# A nanobody interface with a Rodentolepis nana PWI domain-containing protein

## The starting interface

The starting design was a 125-residue nanobody directed at a PWI domain-containing protein from Rodentolepis nana. All structures and changes in binding described here were computed, not measured.

Target sequence: MLTGSIITLTPKARQELEKWCVNKLSAFQTGNVDIPTLISVLCDMEEDQDVLECIESSFGKSQRVSNFSKAFVEKRANLMGATA

Starting nanobody: DVQLVESGGGSVQAGGSLRLSCAASGKISRILAMGWFRQAPGKEREGVAAGFIFKRETYYADSVKGRFTVSLDNAENTVYLQMNSLKPEDTALYYCAASRRFDFDYSNPGDYDYWGQGTQVTVSS

Predicted structure:
Amino acid sequence: MLTGSIITLTPKARQELEKWCVNKLSAFQTGNVDIPTLISVLCDMEEDQDVLECIESSFGKSQRVSNFSKAFVEKRANLMGATA
Amino acid sequence: DVQLVESGGGSVQAGGSLRLSCAASGKISRILAMGWFRQAPGKEREGVAAGFIFKRETYYADSVKGRFTVSLDNAENTVYLQMNSLKPEDTALYYCAASRRFDFDYSNPGDYDYWGQGTQVTVSS
């Protein structure tokens, strides 16, 4: 049986996404950013563009930021599919 | 929805200090910034101070720089305004406000999505 309805992150999948974010953001300058709060905010964003804008607000515009935003969206999508 | 509840207002003599608090509750996961406005009788509402919840970036009106400090406590979903060296000109109704915008102008009321009821601050000579 395939359930094609709304797929949300389970607690386990959310924890994995948060851990992944901590690892990836460790390479960024985090002096003025509250990383746990940023990750919580990102995980609650439904729109891909909002994810990008939030990360740009945190770290400025750059290819590294754009790359992280795309990776986050892909990681979240994979975790939603894998936890069905 | 989001509710903002201010507290800490009152009367004080010039030179004194007050600390305002604003607790946010409800669907607060989309709030990115919080700040303070004030409005004195016969004057327009003006931005006082604001900051983001996820980064240490704060903004102040020139008239309050060095005297007022905004701070945010993410664990308590609360923004504070420490007001030192108060002047009679600081007398106003102070409003807490919250924004869901990344590109907000801290001083533009139109960029804020939620507002508190206000708390009165009165500074006597």
């Amino acid at each position: 049986m395939l359930t094609g309805s709304i797929i949300t992150l389970t607690p386990k999948a959310r924890q994995e996404l948060e851990k992944w974010c901590v690892n990836k953001l460790s390479a960024f300058q985090t002096g003025n950013v509250d990383i746990p709060t940023l990750i919580s905010v990102l995980c609650d964003m439904e729109e891909d563009q909002d994810v990008l804008e939030c990360i740009e607000s945190s770290f400025g515009k750059s290819q590294r930021v754009s790359n992280f935003s795309k990776a986050f969206v892909e990681k979240r999508a994979n975790l939603m599919g894998a936890t069905a | 929805d989001v509710q903002l509840v201010e507290s800490g207002g009152g009367s004080v003599q010039a030179g004194g200090s007050l600390r305002l608090s604003c607790a946010a509750s409800g669907k607060i996961s989309r709030i990115l910034a919080m700040g303070w406005f004030r409005q004195a009788p016969g004057k327009e509402r003006e931005g006082v101070a604001a900051g983001f919840i996820f980064k240490r970036e704060t903004y102040y009106a020139d008239s309050v720089k060095g005297r007022f400090t905004v701070s945010l406590d993410n664990a308590e979903n609360t923004v504070y305004l420490q007001m030192n060296s108060l002047k009679p000109e600081d007398t106003a109704l102070y409003y807490c406000a919250a924004s869901r915008r990344f590109d907000f102008d801290y001083s533009n009321p139109g960029d804020y999505d939620y507002w508190g009821q206000g708390t009165q601050v009165t500074v006597s000579s």

Numbering runs sequentially along each chain, without an antibody scheme. Mutated positions always belong to the binder.

In CDR2, binder I53 lay on target T37, while F54 packed against target T37, L38 and S57 and formed a backbone hydrogen bond with D34. Binder K55 hydrogen-bonded to target S57, and R56 to target G31 and N32. In CDR1, S29 rested on target D44 and R30 formed a salt bridge with target E46. F102 in CDR3 covered target M45, E53 and C54, and framework N74 hydrogen-bonded to target D34 and T37.

Each candidate was built on, and compared with, the current lead, initially this design.

## CDR2 and position 29

The first candidate, F to L at position 52 with F to Y at position 54, had weaker predicted binding. L52 lost a marginal contact with target S57. Y54 left target T37, reached S58 and hydrogen-bonded to S57, while binder K55 lost a bond to that serine. The new hydroxyl may have competed with the lysine.

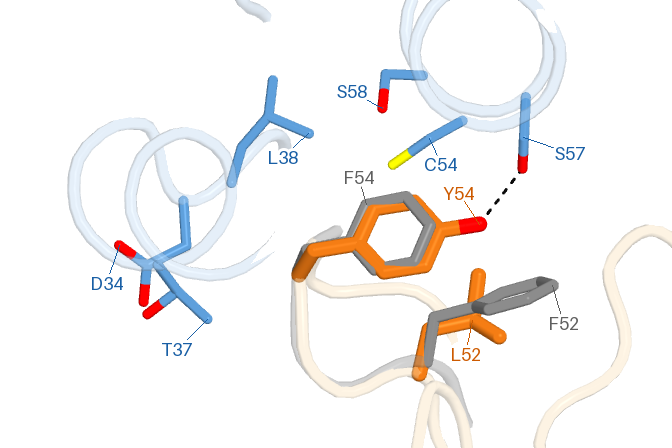
F to L at 52 and F to Y at 54 (old side chains gray, new orange), with target T37, L38 and S57 in blue. Only one of the repeated predictions is pictured each time, with dashes for its possible hydrogen bonds; a bond that most other predictions lack is treated as absent in the text.

Changing S to D at position 29 and F to H at position 54 made predicted binding much weaker. No reliable pose emerged, so explanations are tentative: aspartate would put a negative charge beside target D44, and histidine is more polar than the ring that covered target L38.

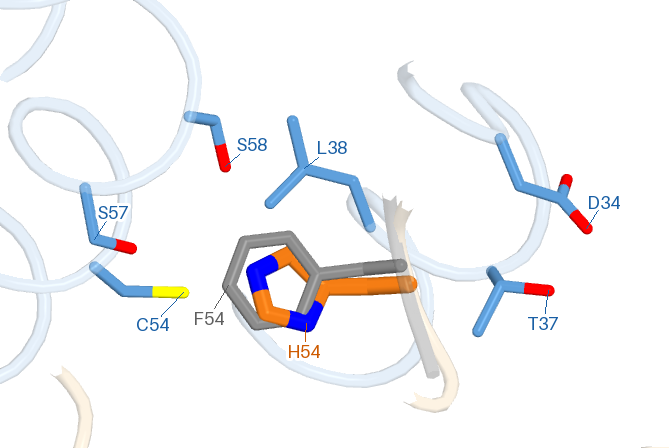
F to H at 54, near target T37, L38 and S57.

Together, F to W at position 52 and I to T at position 53 were predicted to stabilize the complex. The contacts do not explain why: W52 had no persistent target partner, and T53 only grazed target D34 and T37, where isoleucine had packed on T37. This candidate became the current lead, in which binder S29 hydrogen-bonded to target D44 and F54 also reached target C54.

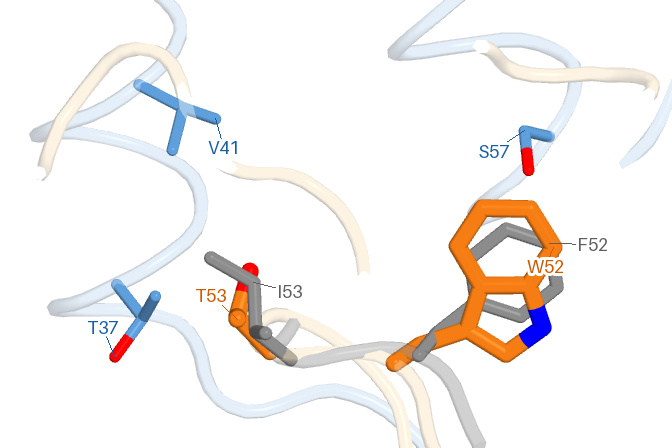
I to T at 53 and F to W at 52, with target T37, V41 and S57.

With S to E at position 29 and R to T at position 56, predicted binding weakened. E29 lost the hydrogen bond to target D44, whose charge could repel it. The shorter T56 still bonded to target N32 but no longer reached the backbone of G31. Either loss could have mattered.

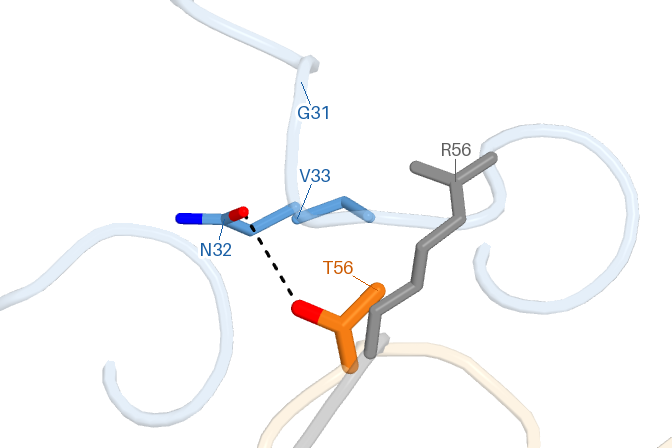
R to T at 56, beside target G31, N32 and V33.

## The hydrophobic contacts and their neighbours

Pairing S to I at position 29 with F to Y at position 102 was predicted to destabilize the complex greatly. I29 had no hydroxyl to offer target D44. Y102 gained a hydrogen bond to target E53 but gave up packing on M45 and C54, and binder R56 lost its packing on target N32. The new polar bond may have been a poor trade for nonpolar contact.

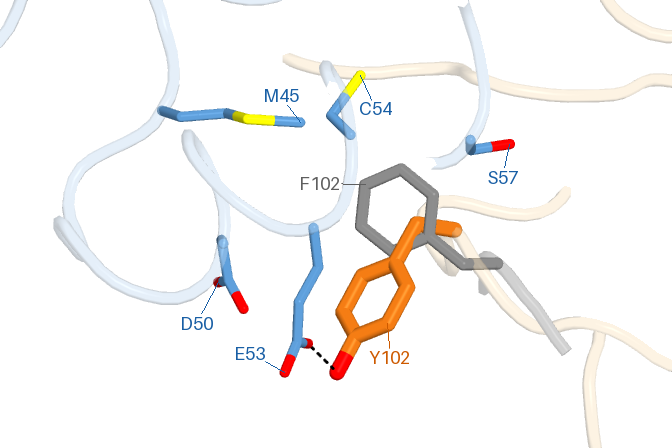
F to Y at 102, near target M45, E53 and C54.

Predicted binding fell sharply for L to K at position 32 with F to Y at position 54. The complex could not be modelled with confidence. Binder L32 had packed on target V41 and M45, a nonpolar surface where burying a charged lysine would probably be costly.

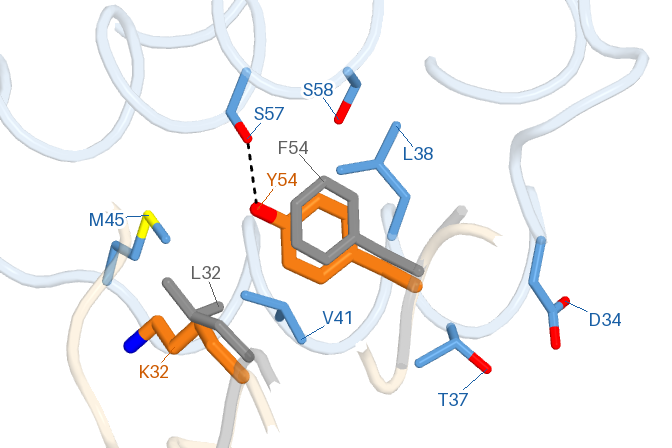
L to K at 32 and F to Y at 54, with target L38, V41 and M45.

F to K at position 54 and R to P at position 56 also gave far weaker predicted binding, and the pose was uncertain. Lysine would replace an aromatic ring with a charge near target L38. Proline lacks a backbone NH and could disturb the binder's main-chain pairing with target N32.

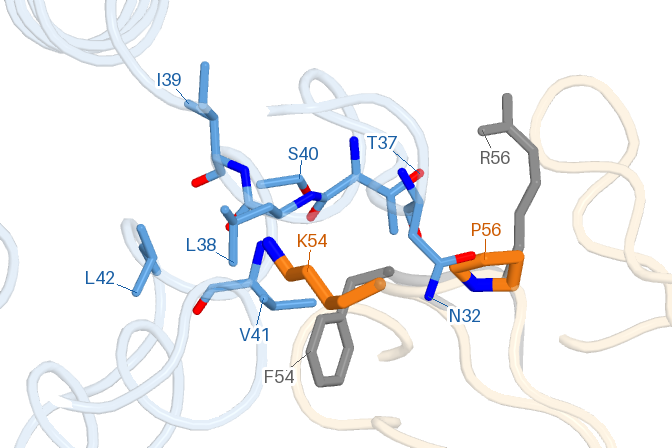
F to K at 54 and R to P at 56, laid onto the earlier design's pose, with target N32, T37 and L38.

A large predicted destabilization followed L to F at position 32 with F to H at position 54. Without a trustworthy pose, the cause remained open. Phenylalanine preserved hydrophobicity but may have fitted target V41 and M45 poorly, while histidine again made position 54 more polar.

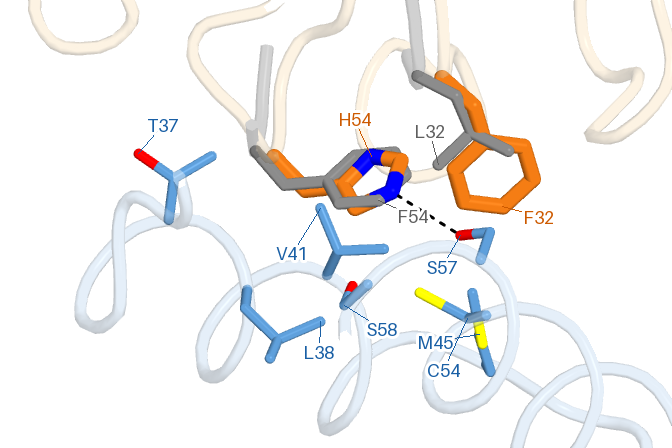
L to F at 32 and F to H at 54, near target L38, V41 and M45.

The combination of L to G at position 32 and R to P at position 56 weakened predicted binding severely and yielded no dependable pose. Glycine removed the side chain that had covered target V41 and M45, and proline may have distorted the CDR2 backbone alongside target N32.

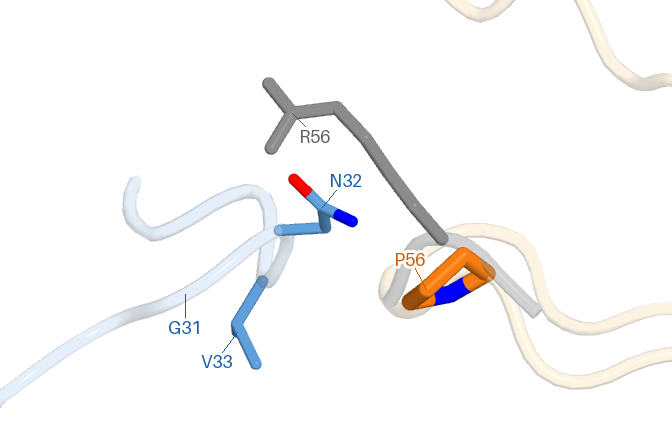
R to P at 56, beside target G31, N32 and V33.

Mutating R to P at position 30 and L to Y at position 32 was predicted to be strongly destabilizing. The binder's placement was again uncertain. Proline could not keep the salt bridge to target E46, and tyrosine may have been too bulky or polar for target V41 and M45.

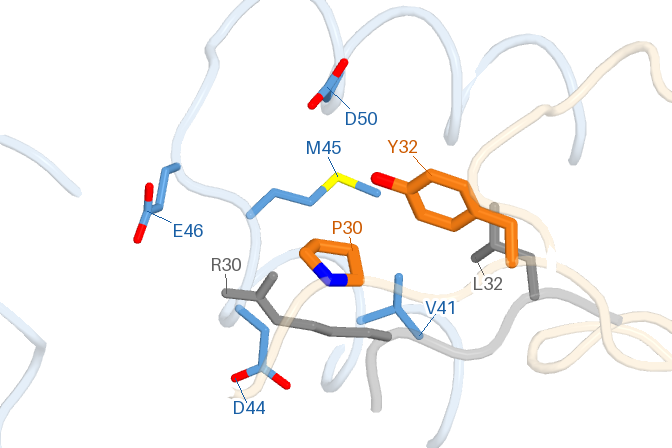
R to P at 30 and L to Y at 32, with target V41, M45 and E46.

For F to Y at position 54 with R to T at position 56, predicted binding was much weaker, with no convincing pose. Each mutation had appeared earlier in a candidate that could still be placed. Disturbing the contacts around target L38 and G31 at once may have been more than CDR2 could absorb.

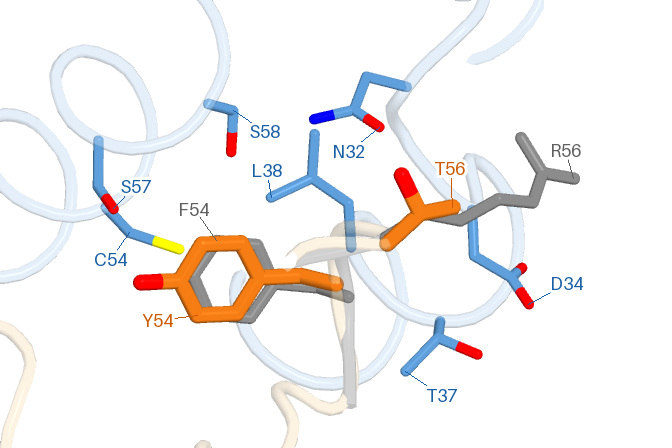
F to Y at 54 and R to T at 56, laid onto the earlier design's pose, with target N32, L38 and S57.

## CDR1 and the interface rim

S to L at position 29 with I to F at position 31 left predicted binding essentially unchanged, and the current lead was kept. L29 packed on target D44 instead of hydrogen-bonding to it. F31, like isoleucine, only brushed target V41, against which binder R30 now packed. The serine's bond thus seemed replaceable, perhaps by added packing.

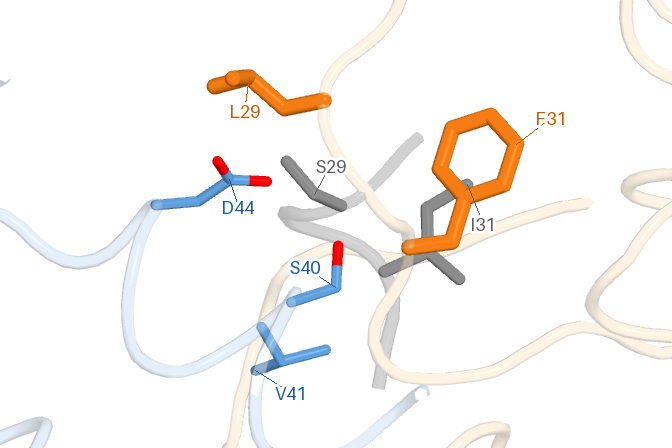
S to L at 29 and I to F at 31, near target S40, V41 and D44.

Predicted binding was weaker after K to R at position 55 and G to D at position 110. R55 kept the hydrogen bond to the backbone of target S57 but lost the one to its side chain, possibly because the broad guanidinium group fitted less well. Position 110 made no lasting target contact, although replacing glycine could have affected the shape of CDR3.

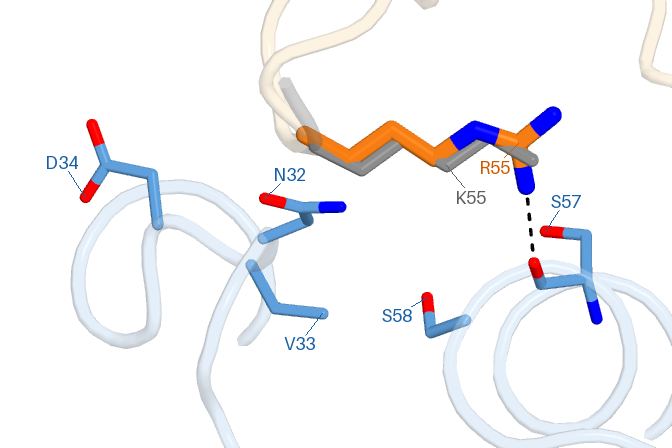
K to R at 55, with target V33, S57 and S58.

L to G at position 32, combined with S to T at position 107, was predicted to destabilize the complex. Position 107 had no stable target contact before or after, so the lost packing on target V41 and M45 was the likelier cause. New contacts from binder F102 to target V41, and from binder K55 to target N32 and V33, apparently did not compensate.

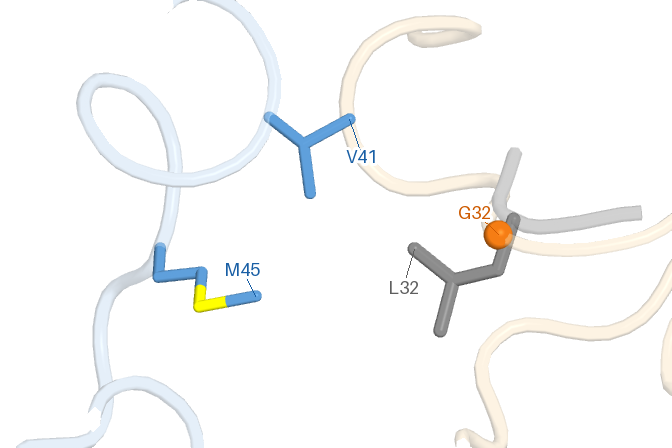
L to G at 32, facing target V41 and M45.

Replacing F with I at position 54 and F with Y at position 102 greatly weakened predicted binding. I54 retained target D34, T37 and L38 but fell short of C54 and S57, and binder K55 lost a bond to target S57. Y102 again bonded to target E53 while leaving M45 and C54. Neither residue now covered the cysteine, which may account for the size of the loss.

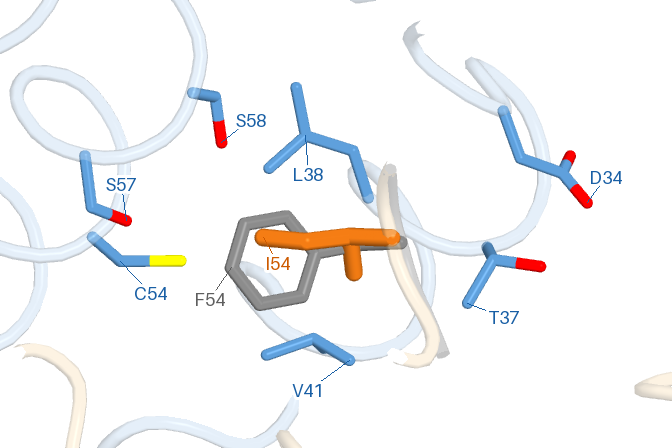
F to I at 54, with target T37, L38, C54 and S57.

S to M at position 29 with R to Y at position 30 produced a large drop in predicted binding. M29 packed on target D44, much as leucine had without an overall penalty. That points, without proof, to Y30, which lost the salt bridge and made only glancing contact with target D44 and E46.

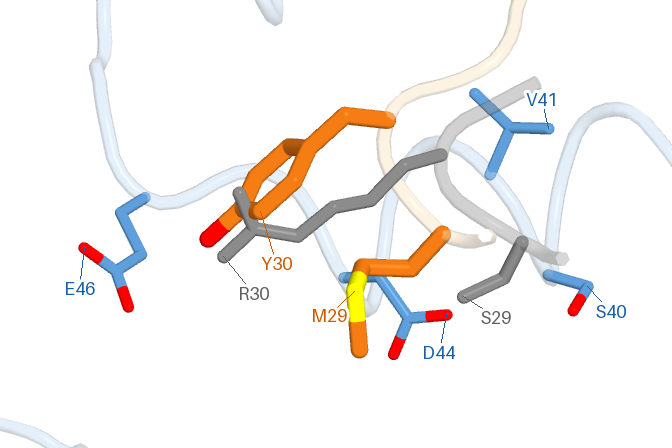
S to M at 29 and R to Y at 30, near target D44 and E46.

## CDR3 and positions 32 and 53

F to I at position 102 with Y to F at position 106 gave stronger predicted binding. I102 kept target E53 and C54 while releasing M45, and neither residue at position 106 touched the target consistently. A compact nonpolar side chain may suit the surface at target C54, but no new contact explained the gain, and the mutations were not tested separately. This candidate became the current lead.

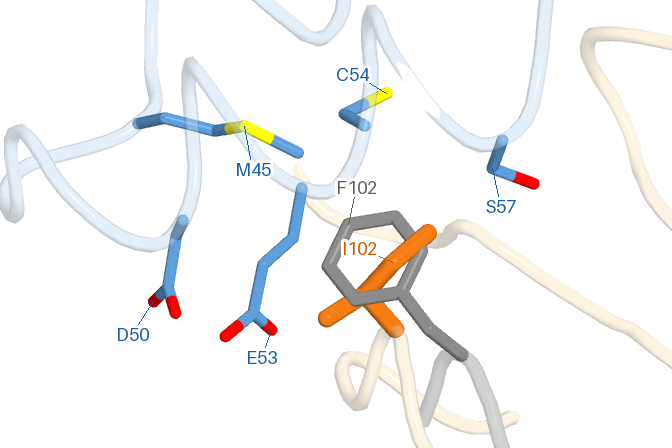
F to I at 102, with target M45, E53 and C54.

L to G at position 32 with T to I at position 53 was predicted to destabilize the complex severely, and no credible pose was found. Glycine again removed the packing on target V41 and M45, while isoleucine undid an earlier mutation near target T37. The glycine had been less damaging alongside T107, so the reversion or the altered CDR3 may have contributed.

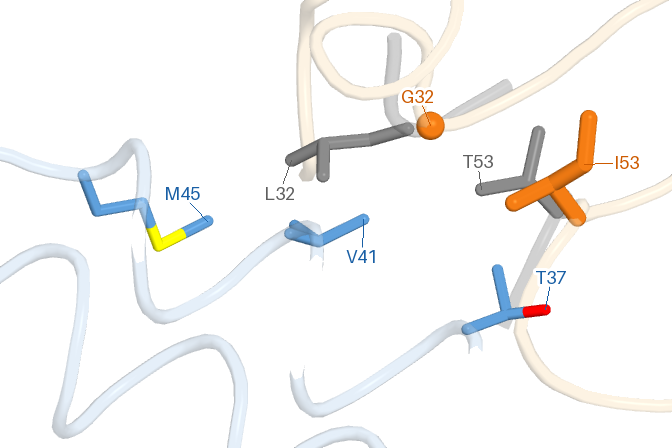
L to G at 32 and T to I at 53, near target T37, V41 and M45.

## The complete interface

The best design carried F to W at position 52, I to T at position 53, F to I at position 102 and Y to F at position 106. Its interface was modelled with confidence, and its predicted binding was much stronger than that of the starting design.

Final nanobody: DVQLVESGGGSVQAGGSLRLSCAASGKISRILAMGWFRQAPGKEREGVAAGWTFKRETYYADSVKGRFTVSLDNAENTVYLQMNSLKPEDTALYYCAASRRIDFDFSNPGDYDYWGQGTQVTVSS

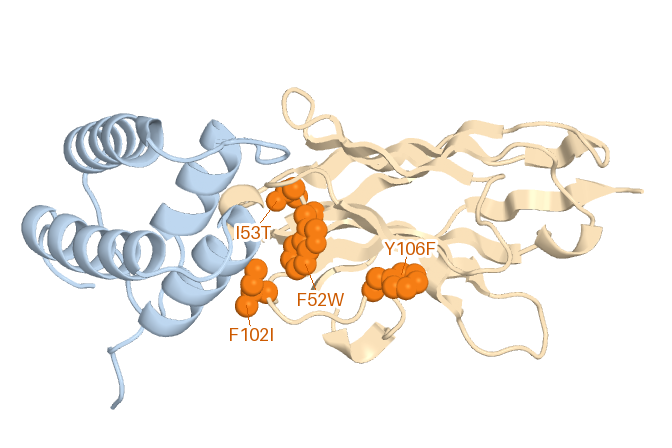
The final complex, with the target pale blue, the binder pale orange and side chains that differ from the start as orange spheres.

Because mutations came in pairs, the preferences at single positions are inferences. The predictions favored three nonpolar binder contacts: phenylalanine at 54 on target T37, L38 and C54, leucine at 32 on target V41 and M45, and isoleucine at 102 on target E53 and C54. Every candidate that replaced binder F54 or L32 fared worse. I102 was favored together with F106, and W52 together with T53.

Around that core, the models favored hydrogen bonds from binder K55 to target S57 and from binder R56 to target G31 and N32. Binder N74 bonded to target D34 and T37 but was never varied. Position 29, beside target D44, accepted serine or, alongside F31, leucine. Arginine remained the preferred residue at 30, although its salt bridge was not among the final model's contacts. The predictions argued against acidic side chains facing target D44, proline at binder positions 30 or 56, tyrosine at 102, and charged or polar replacements on the hydrophobic patch.